# Mutating a minibinder against precorrin-6A synthase

Target, *Mycobacterium* precorrin-6A synthase (deacetylating), possibly a single domain: MQALTARHRIPLNDVGEPVLITTGRQLRERGLTGSAVVMLDADCAFRGCPPQTRIWWGAYLGTEHELLVAGTVGEVGARIVELRAEARARHGWIMDTYLLRAAE

Starting binder, 92 residues: GEDALIAIIQNAAQKAHEIKQEADDDDDKDEEIEDVFLKAFKQIVKLYSGEIDGVVDDDGFEVTLNFNDPNDEKILTALAELRPAFYAALIQ

Here is the predicted structure of the unmutated complex.
Amino acid sequence: MQALTARHRIPLNDVGEPVLITTGRQLRERGLTGSAVVMLDADCAFRGCPPQTRIWWGAYLGTEHELLVAGTVGEVGARIVELRAEARARHGWIMDTYLLRAAE
Amino acid sequence: GEDALIAIIQNAAQKAHEIKQEADDDDDKDEEIEDVFLKAFKQIVKLYSGEIDGVVDDDGFEVTLNFNDPNDEKILTALAELRPAFYAALIQ
């Protein structure tokens, strides 16, 4: 999480606001209200969000295999799904983390 | 303390490695590995927090952490240690 925000240059703690941490399952069941960090997501639950939802996605954070993608779900969602599948095939497993912010 | 944190991380990494080494490679394997991480995360939250604001259960979790709270900062730091250990156990 901290590595995700540092690599994408998102100063989450600069505003002193609490950070909601959730899972892909909870995101699918409850939807997105505001901002959330999704730590566990086998099914790319961000795809259920509106296309203008902002996403900062990362995998293998802090390692030599680190992957980072940012944009809106509409712009980068398909790219993230493809990268996720390729990385999982290469490494045999993936744990990704992403920050979502609802569009204004 | 610190010895408890190290044990949590080492046990989770070892368990994830064992699951990764199973011959069966299906969707249940991924979910089992995620459950190991989630259990370790829940243990870390309990180690540093007297109260948890949010839902932490076997089906998933939601927790709100405040960077200005020293215990929540320790939890976030411990997560930063857990993830590389987990990745190292799984990428080999």

The binder's strand paired with target Val19 and Ile21, and the loop before it lay along target Thr22 to Arg30. Binder helix 2 covered target Met39, Leu40 and Met95, while helix 3 reached target Tyr60, Thr63 and Trp93.

All structures and binding outcomes were computed rather than measured. Each trial mutated the parent sequence, meaning the best binder so far, and was compared with it.

## 1. Tyr87 to Asn

All told, the Tyr87 to Asn variant was predicted to bind more strongly. On helix 3, tyrosine had rested against target Tyr60, Thr63 and Trp93. Asparagine kept the Tyr60 contact and hydrogen-bonded to the backbone of target Leu61, suggesting that a short polar group suited this spot better than a bulky ring. The mutation was carried forward.

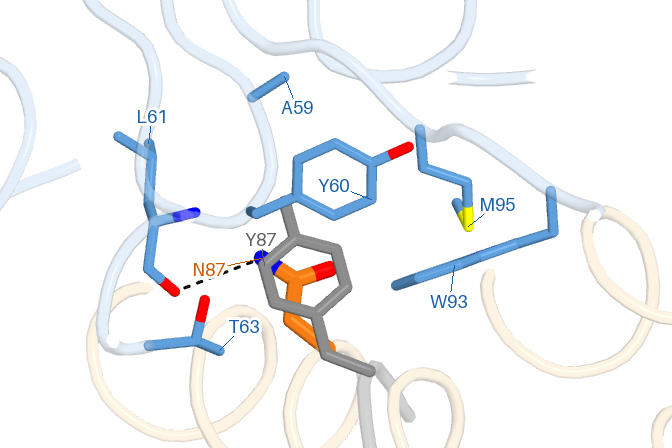
Tyr87 to Asn, with the old side chain in gray, the new one in orange, and target residues including Tyr60, Leu61 and Trp93 in blue. Throughout, dashed lines are the polar contacts of just the one model drawn; a bond that most other predictions lack is treated as absent in the text.

## 2. Ala88 to Arg and Ile91 to Phe

The predicted effect of Ala88 to Arg with Ile91 to Phe was positive. Alanine had only grazed target Thr63, whereas arginine reached the backbone of target Gly62 with a hydrogen bond. Phenylalanine kept isoleucine's contacts with target Tyr60, Thr63 and His65 and added His91 and Trp93, a ring-rich setting. Either helix 3 mutation could have helped, and both were kept.

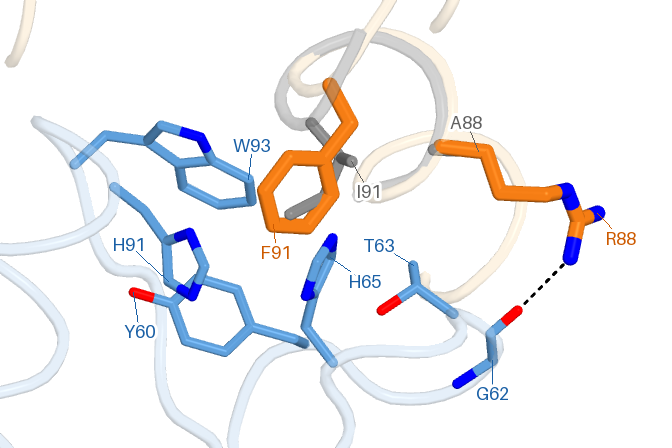
Ala88 to Arg and Ile91 to Phe beside target Tyr60, Gly62, His91 and Trp93.

## 3. Glu34 to Trp and Glu73 to Met

For Glu34 to Trp with Glu73 to Met, the computed binding outlook was likely neutral. Tryptophan extended the helix 2 contact from target Leu40 to Asp41 and Ala42, without evident benefit. Position 73, on helix 3, had no lasting target contact with either residue. The parent sequence was unchanged.

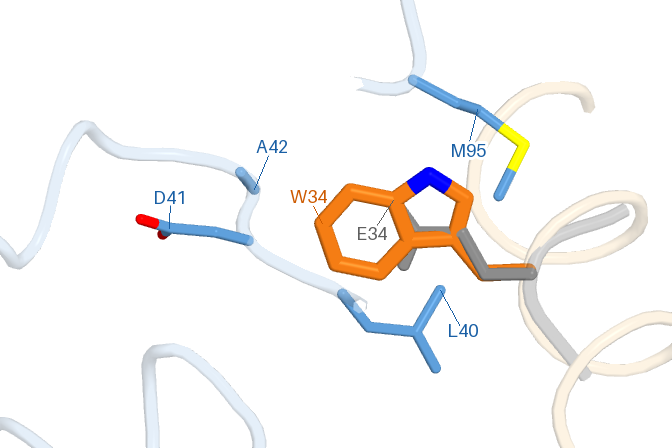
Glu34 to Trp beside target Leu40, Asp41 and Ala42.

## 4. Glu62 to Val and Phe91 to Leu

Glu62 to Val with Phe91 to Leu left a weaker predicted binder. In the loop, glutamate had formed a hydrogen bond to target Thr22 and a salt bridge with target Arg30, neither of which valine could make. Leucine kept all of phenylalanine's neighbors. The lost polar bonds were the more visible explanation, although the smaller side chain at 91 may have contributed. Neither mutation was kept.

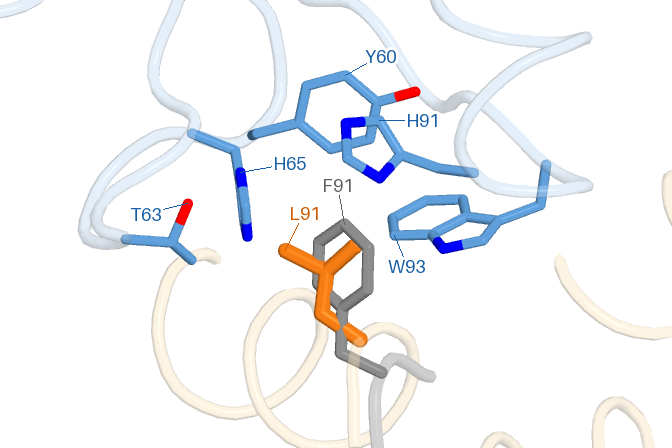
Phe91 to Leu among target Tyr60, His65, His91 and Trp93.

## 5. Glu34 to Tyr

Compared with the parent sequence, Glu34 to Tyr produced about equivalent predicted binding. Beyond glutamate's contact with target Leu40, tyrosine touched Asp41, Ala42 and Met95 and hydrogen-bonded to target Arg84 and the Asp41 backbone. As with tryptophan, added contacts here brought no clear gain, and glutamate stayed.

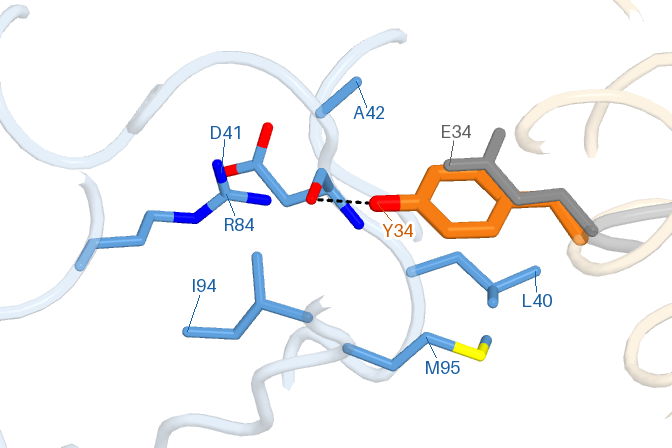
Glu34 to Tyr near target Leu40, Asp41, Arg84 and Met95.

## 6. Gly60 to Asp and Pro84 to Lys

The binder bearing Gly60 to Asp and Pro84 to Lys was expected to hold the target better than the parent sequence. The loop glycine had hardly reached target Gln26, while aspartate hydrogen-bonded to both Thr23 and Gln26. On helix 3, lysine lay against target Gly62, as proline had. The new hydrogen bonds were a plausible cause, but removing a helical proline could also have mattered. Both mutations were carried forward.

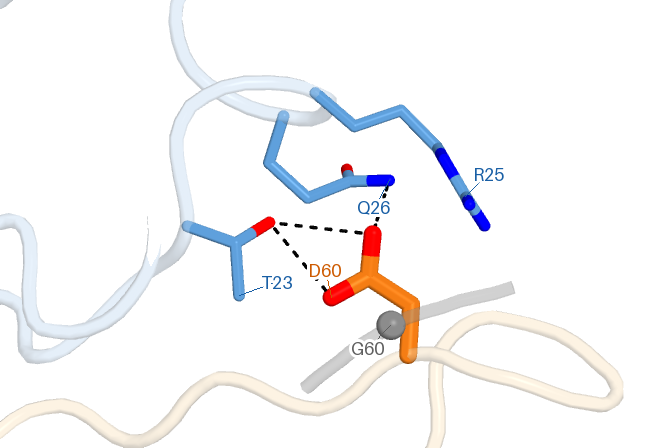
Gly60 to Asp beside target Thr23, Arg25 and Gln26.

## 7. Leu65 to Gln and Arg83 to Ala

Overall, the variant with Leu65 to Gln and Arg83 to Ala was predicted to bind much more weakly. Glutamine preserved the strand pairing with target Val19 but set a polar group against hydrophobic target Ile21. Alanine, on helix 3, lost arginine's hydrogen bonds to target Thr97 and the Met39 backbone. Either change could have been costly, and both were discarded.

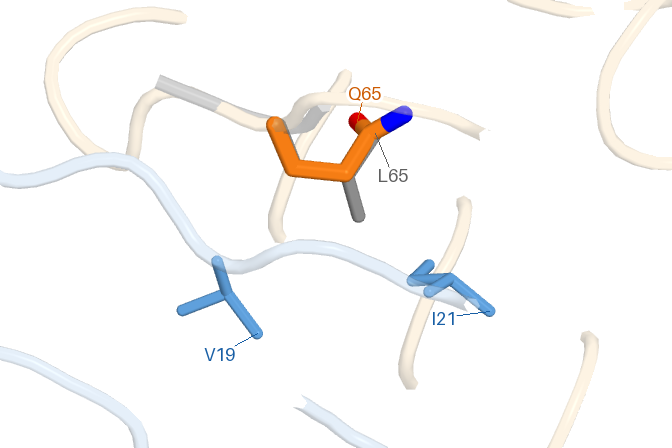
Leu65 to Gln beside target Val19 and Ile21.

## 8. Asp30 to Glu and Phe61 to Tyr

The modelled effect of Asp30 to Glu with Phe61 to Tyr on binding was negative. Glutamate retained the salt bridge from helix 2 to target Arg88. Tyrosine, like phenylalanine, only brushed target Ile21 to Thr23, and it lost a faint contact with Met39. These small shifts did not clearly explain the decline. The pair was dropped.

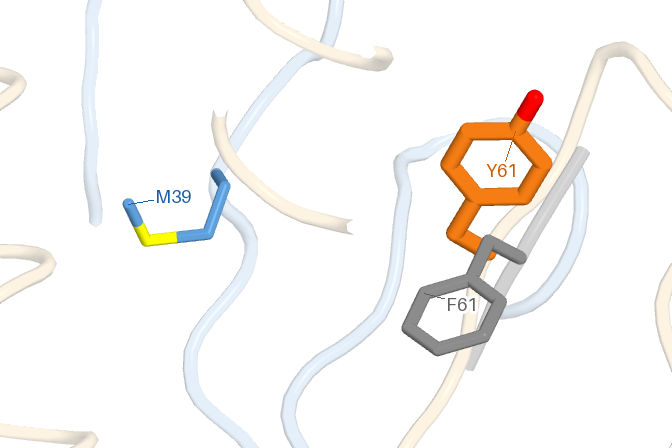
Phe61 to Tyr near target Met39.

## 9. Thr77 to Gln and Leu90 to Phe

With Thr77 to Gln and Leu90 to Phe, both on helix 3, the predicted binding outlook was positive. Glutamine gained only fleeting contact with target Met1 and Gln2. Phenylalanine kept leucine's contact with target Trp93 and added target His91, although binder Phe91 lost touch with Trp93. Aromatic packing may have helped, but neither mutation was tested alone. Both joined the parent sequence.

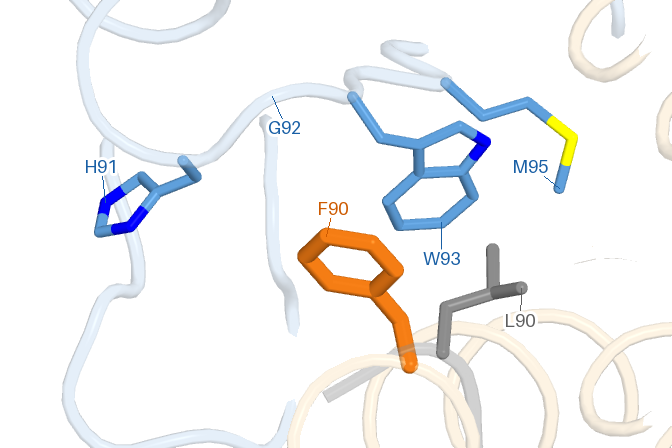
Leu90 to Phe beside target His91 and Trp93.

## 10. Glu73 to Arg and Ala80 to Leu

Glu73 to Arg with Ala80 to Leu made a binder that was predicted to be weaker. Position 73 again had no stable target partner. Alanine on helix 3 had sat against target Ala3, whereas leucine only skimmed target Leu4, Leu12 and Met39. The larger side chain may have fitted poorly, though the charge reversal at 73 could not be ruled out. Neither was retained.

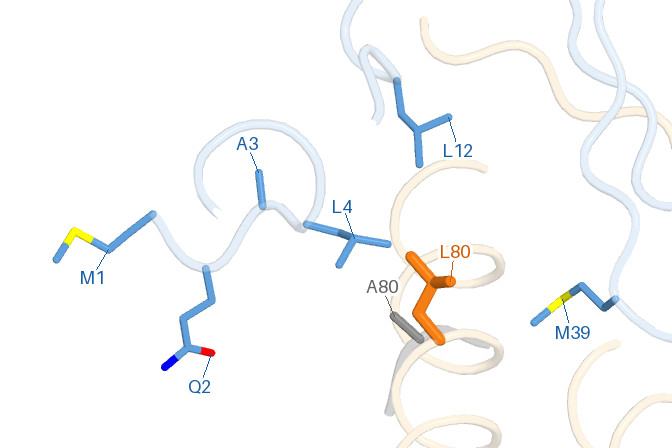
Ala80 to Leu near target Ala3, Leu4, Leu12 and Met39.

## 11. Glu34 to Asn and Glu62 to Val

Relative to the parent sequence, Glu34 to Asn with Glu62 to Val gave looser computed binding. Asparagine still touched target Leu40 but not Met95. Valine lay against target Leu20, Gln26 and Arg30 without the Thr22 hydrogen bond or the Arg30 salt bridge. The resemblance to trial 4 pointed toward a role for those bonds, without isolating it. The parent sequence stood.

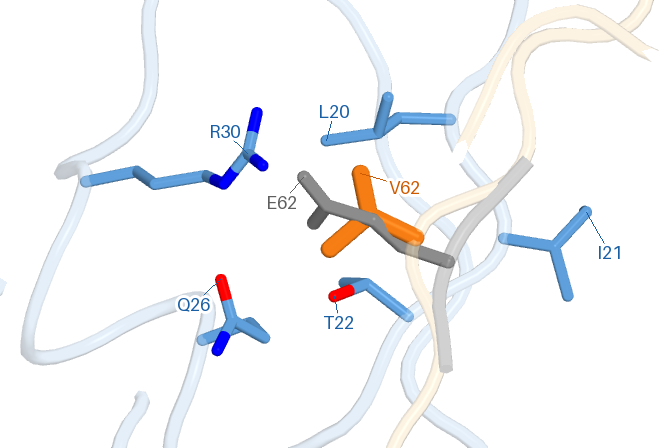
Glu62 to Val beside target Leu20, Thr22, Gln26 and Arg30.

## 12. Asp57 to Ala and Thr64 to Trp

The binder carrying Asp57 to Ala and Thr64 to Trp was expected to hold the target about as well as the parent sequence. Alanine gave up a salt bridge from the loop to target Arg25. On the strand, tryptophan settled against target Pro18 and Leu20, which threonine had only grazed. The changes may have offset each other, or both may have mattered little. They were not adopted.

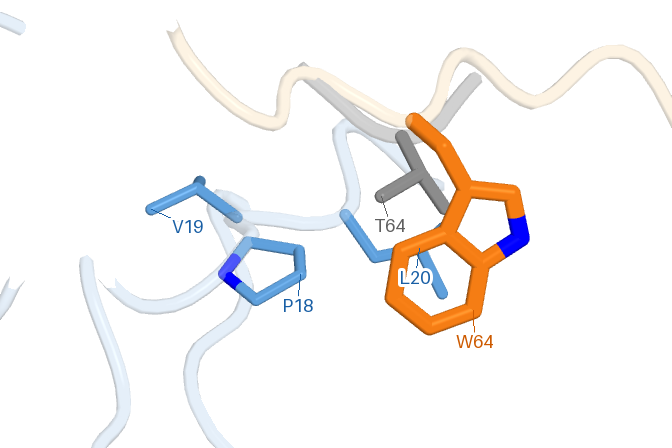
Thr64 to Trp beside target Pro18, Val19 and Leu20.

## 13. Ile33 to Lys and Glu62 to Asp

Taken together, Ile33 to Lys and Glu62 to Asp were predicted to weaken binding greatly. Isoleucine on helix 2 had leaned against target Trp93, while lysine made only glancing contact with Gly92, Trp93 and Met95. Aspartate preserved the bonds to target Thr22 and Arg30. A charge beside a hydrophobic patch was therefore the likelier cause, though the shorter acid may have contributed. Both were rejected.

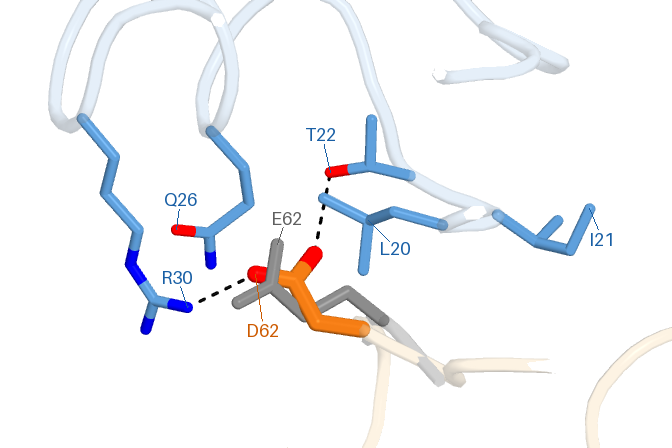
Glu62 to Asp beside target Leu20, Thr22, Gln26 and Arg30.

## 14. Phe67 to Met

The predicted effect of Phe67 to Met on binding was neutral. Phenylalanine, in the loop after the strand, had touched target Leu12, while methionine found no consistent partner. That contact apparently contributed little. The parent sequence kept phenylalanine.

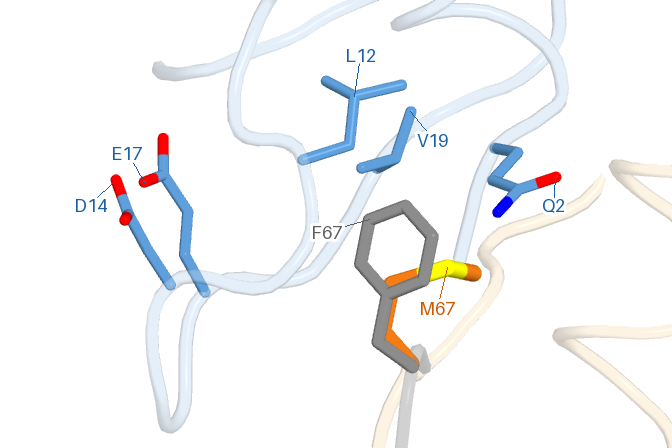
Phe67 to Met near target Leu12, Glu17 and Val19.

## 15. Ile33 to Phe and Asn87 to Met

For Ile33 to Phe with Asn87 to Met, the modelled binding outlook was strongly negative. Phenylalanine met target Trp93, as isoleucine had. Methionine lost the hydrogen bond to the target Leu61 backbone and took up the original tyrosine's contacts with Tyr60, Thr63 and Trp93. This agreed with the preference for asparagine in trial 1, although extra bulk at 33 may have shared the blame. Neither was kept.

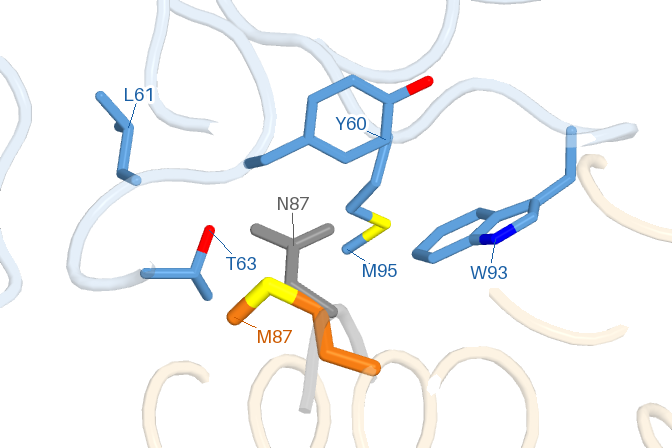
Asn87 to Met among target Tyr60, Leu61, Thr63 and Trp93.

## 16. Phe37 to Val and Asp60 to Tyr

Phe37 to Val with Asp60 to Tyr left a far weaker predicted binder. From helix 2, phenylalanine had spanned hydrophobic target Met39, Leu40 and Met95, of which valine reached only Met95. Tyrosine stayed against target Thr23 and Gln26 but lacked aspartate's hydrogen bonds to them and its salt bridge with target Arg25. The two losses could not be separated, and the pair was discarded.

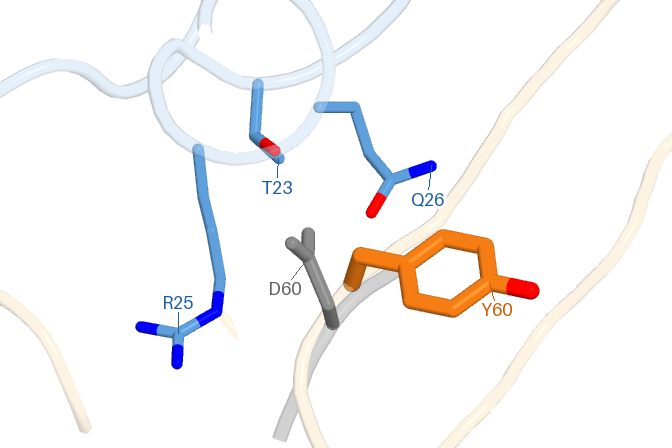
Asp60 to Tyr beside target Thr23, Arg25 and Gln26.

## 17. Leu65 to Glu and Phe91 to Thr

Against the parent sequence, Leu65 to Glu with Phe91 to Thr produced much looser predicted binding. The complex could not be modelled reliably, so the new contacts were unknown. Glutamate put a charge where leucine had met target Ile21, and threonine replaced the ring that had met target Tyr60, His65 and His91. Either could have undermined hydrophobic packing. Both were dropped.

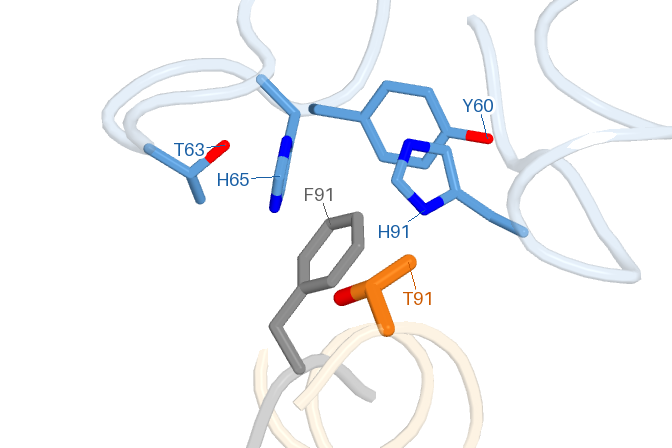
Phe91 to Thr with target Tyr60, Thr63, His65 and His91.

## 18. Asp30 to Leu and Leu65 to Tyr

The binder with Asp30 to Leu and Leu65 to Tyr was expected to hold the target far less well than the parent sequence. Leucine at 30 traded the salt bridge with target Arg88 for contact with target Ala42. Tyrosine, perhaps too bulky, lost both the strand pairing with target Val19 and the contact with Ile21. Either loss could have accounted for the result, and neither mutation was retained.

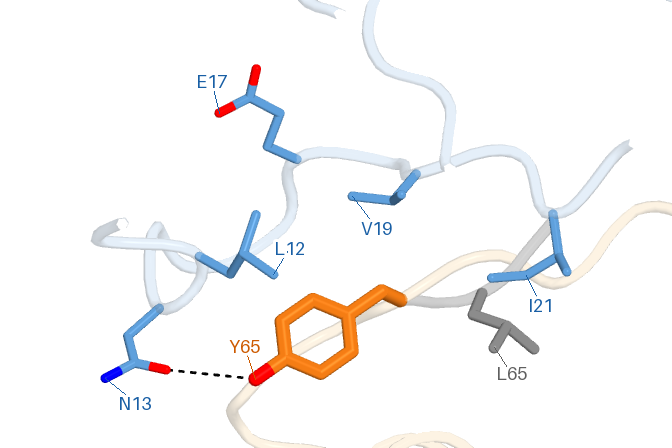
Leu65 to Tyr near target Glu17, Val19 and Ile21.

## 19. Arg83 to Val and Phe91 to Leu

All told, the variant with Arg83 to Val and Phe91 to Leu was predicted to bind much more weakly. Arginine had hydrogen-bonded to the backbones of target Met39 and Met95 and touched Thr97, whereas valine met only target Leu61. Leucine again kept phenylalanine's neighbors. As in trial 7, losing arginine's reach and hydrogen bonds was a plausible cause, though not an isolated one. The parent sequence was unchanged.

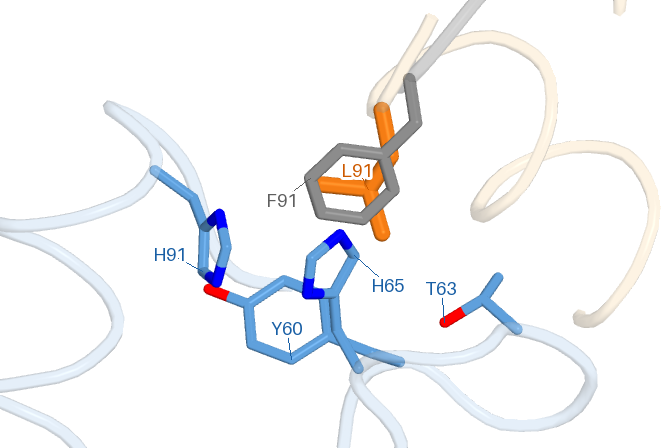
Phe91 to Leu among target Tyr60, Thr63, His65 and His91.

## The best design and what the target wants

The best design came from trial 9 and carried the new residues Asp60, Gln77, Lys84, Asn87, Arg88, Phe90 and Phe91. It was predicted to bind far better than the starting binder, with a confidently modelled interface.

Final binder: GEDALIAIIQNAAQKAHEIKQEADDDDDKDEEIEDVFLKAFKQIVKLYSGEIDGVVDDDDFEVTLNFNDPNDEKILQALAELRKAFNRAFFQ

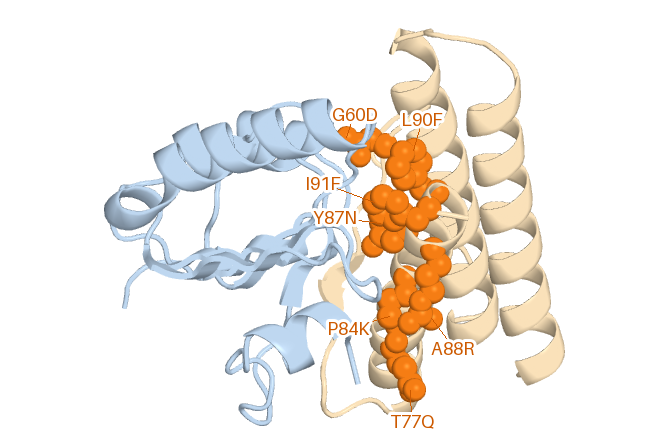
The final complex, with the target in pale blue, the binder in pale orange and side chains that differ from the start as orange spheres.

The predictions favored hydrophobic side chains of suitable size against the target's nonpolar patches. Binder Val63 and Leu65 paired with the target strand and covered its Ile21, Phe37 spanned target Met39, Leu40 and Met95, and Ile33 met target Trp93. Aromatic rings at binder positions 90 and 91 suited the surface formed by target Tyr60, His65, His91 and Trp93.

Elsewhere, the predictions favored specific polar partners. Binder Asp30, Asp60 and Glu62 faced target Arg88, Arg25 and Arg30, respectively. Binder Arg83, Asn87 and Arg88 hydrogen-bonded to the target backbone. Only the benefit of Asn87 was isolated, so the other preferences were inferred from paired mutations and modelled contacts.

The predictions argued against charge or extra bulk at binder position 33, polar or bulky residues at 65, smaller residues at 37, 83 and 91, and bulk at 80 and 87. Removing the acids at 30, 60 or 62 also accompanied weaker predicted binding. Aromatic residues at 34 and methionine at 67 made little difference, so added or lost contacts alone were a poor guide to the predicted outcome.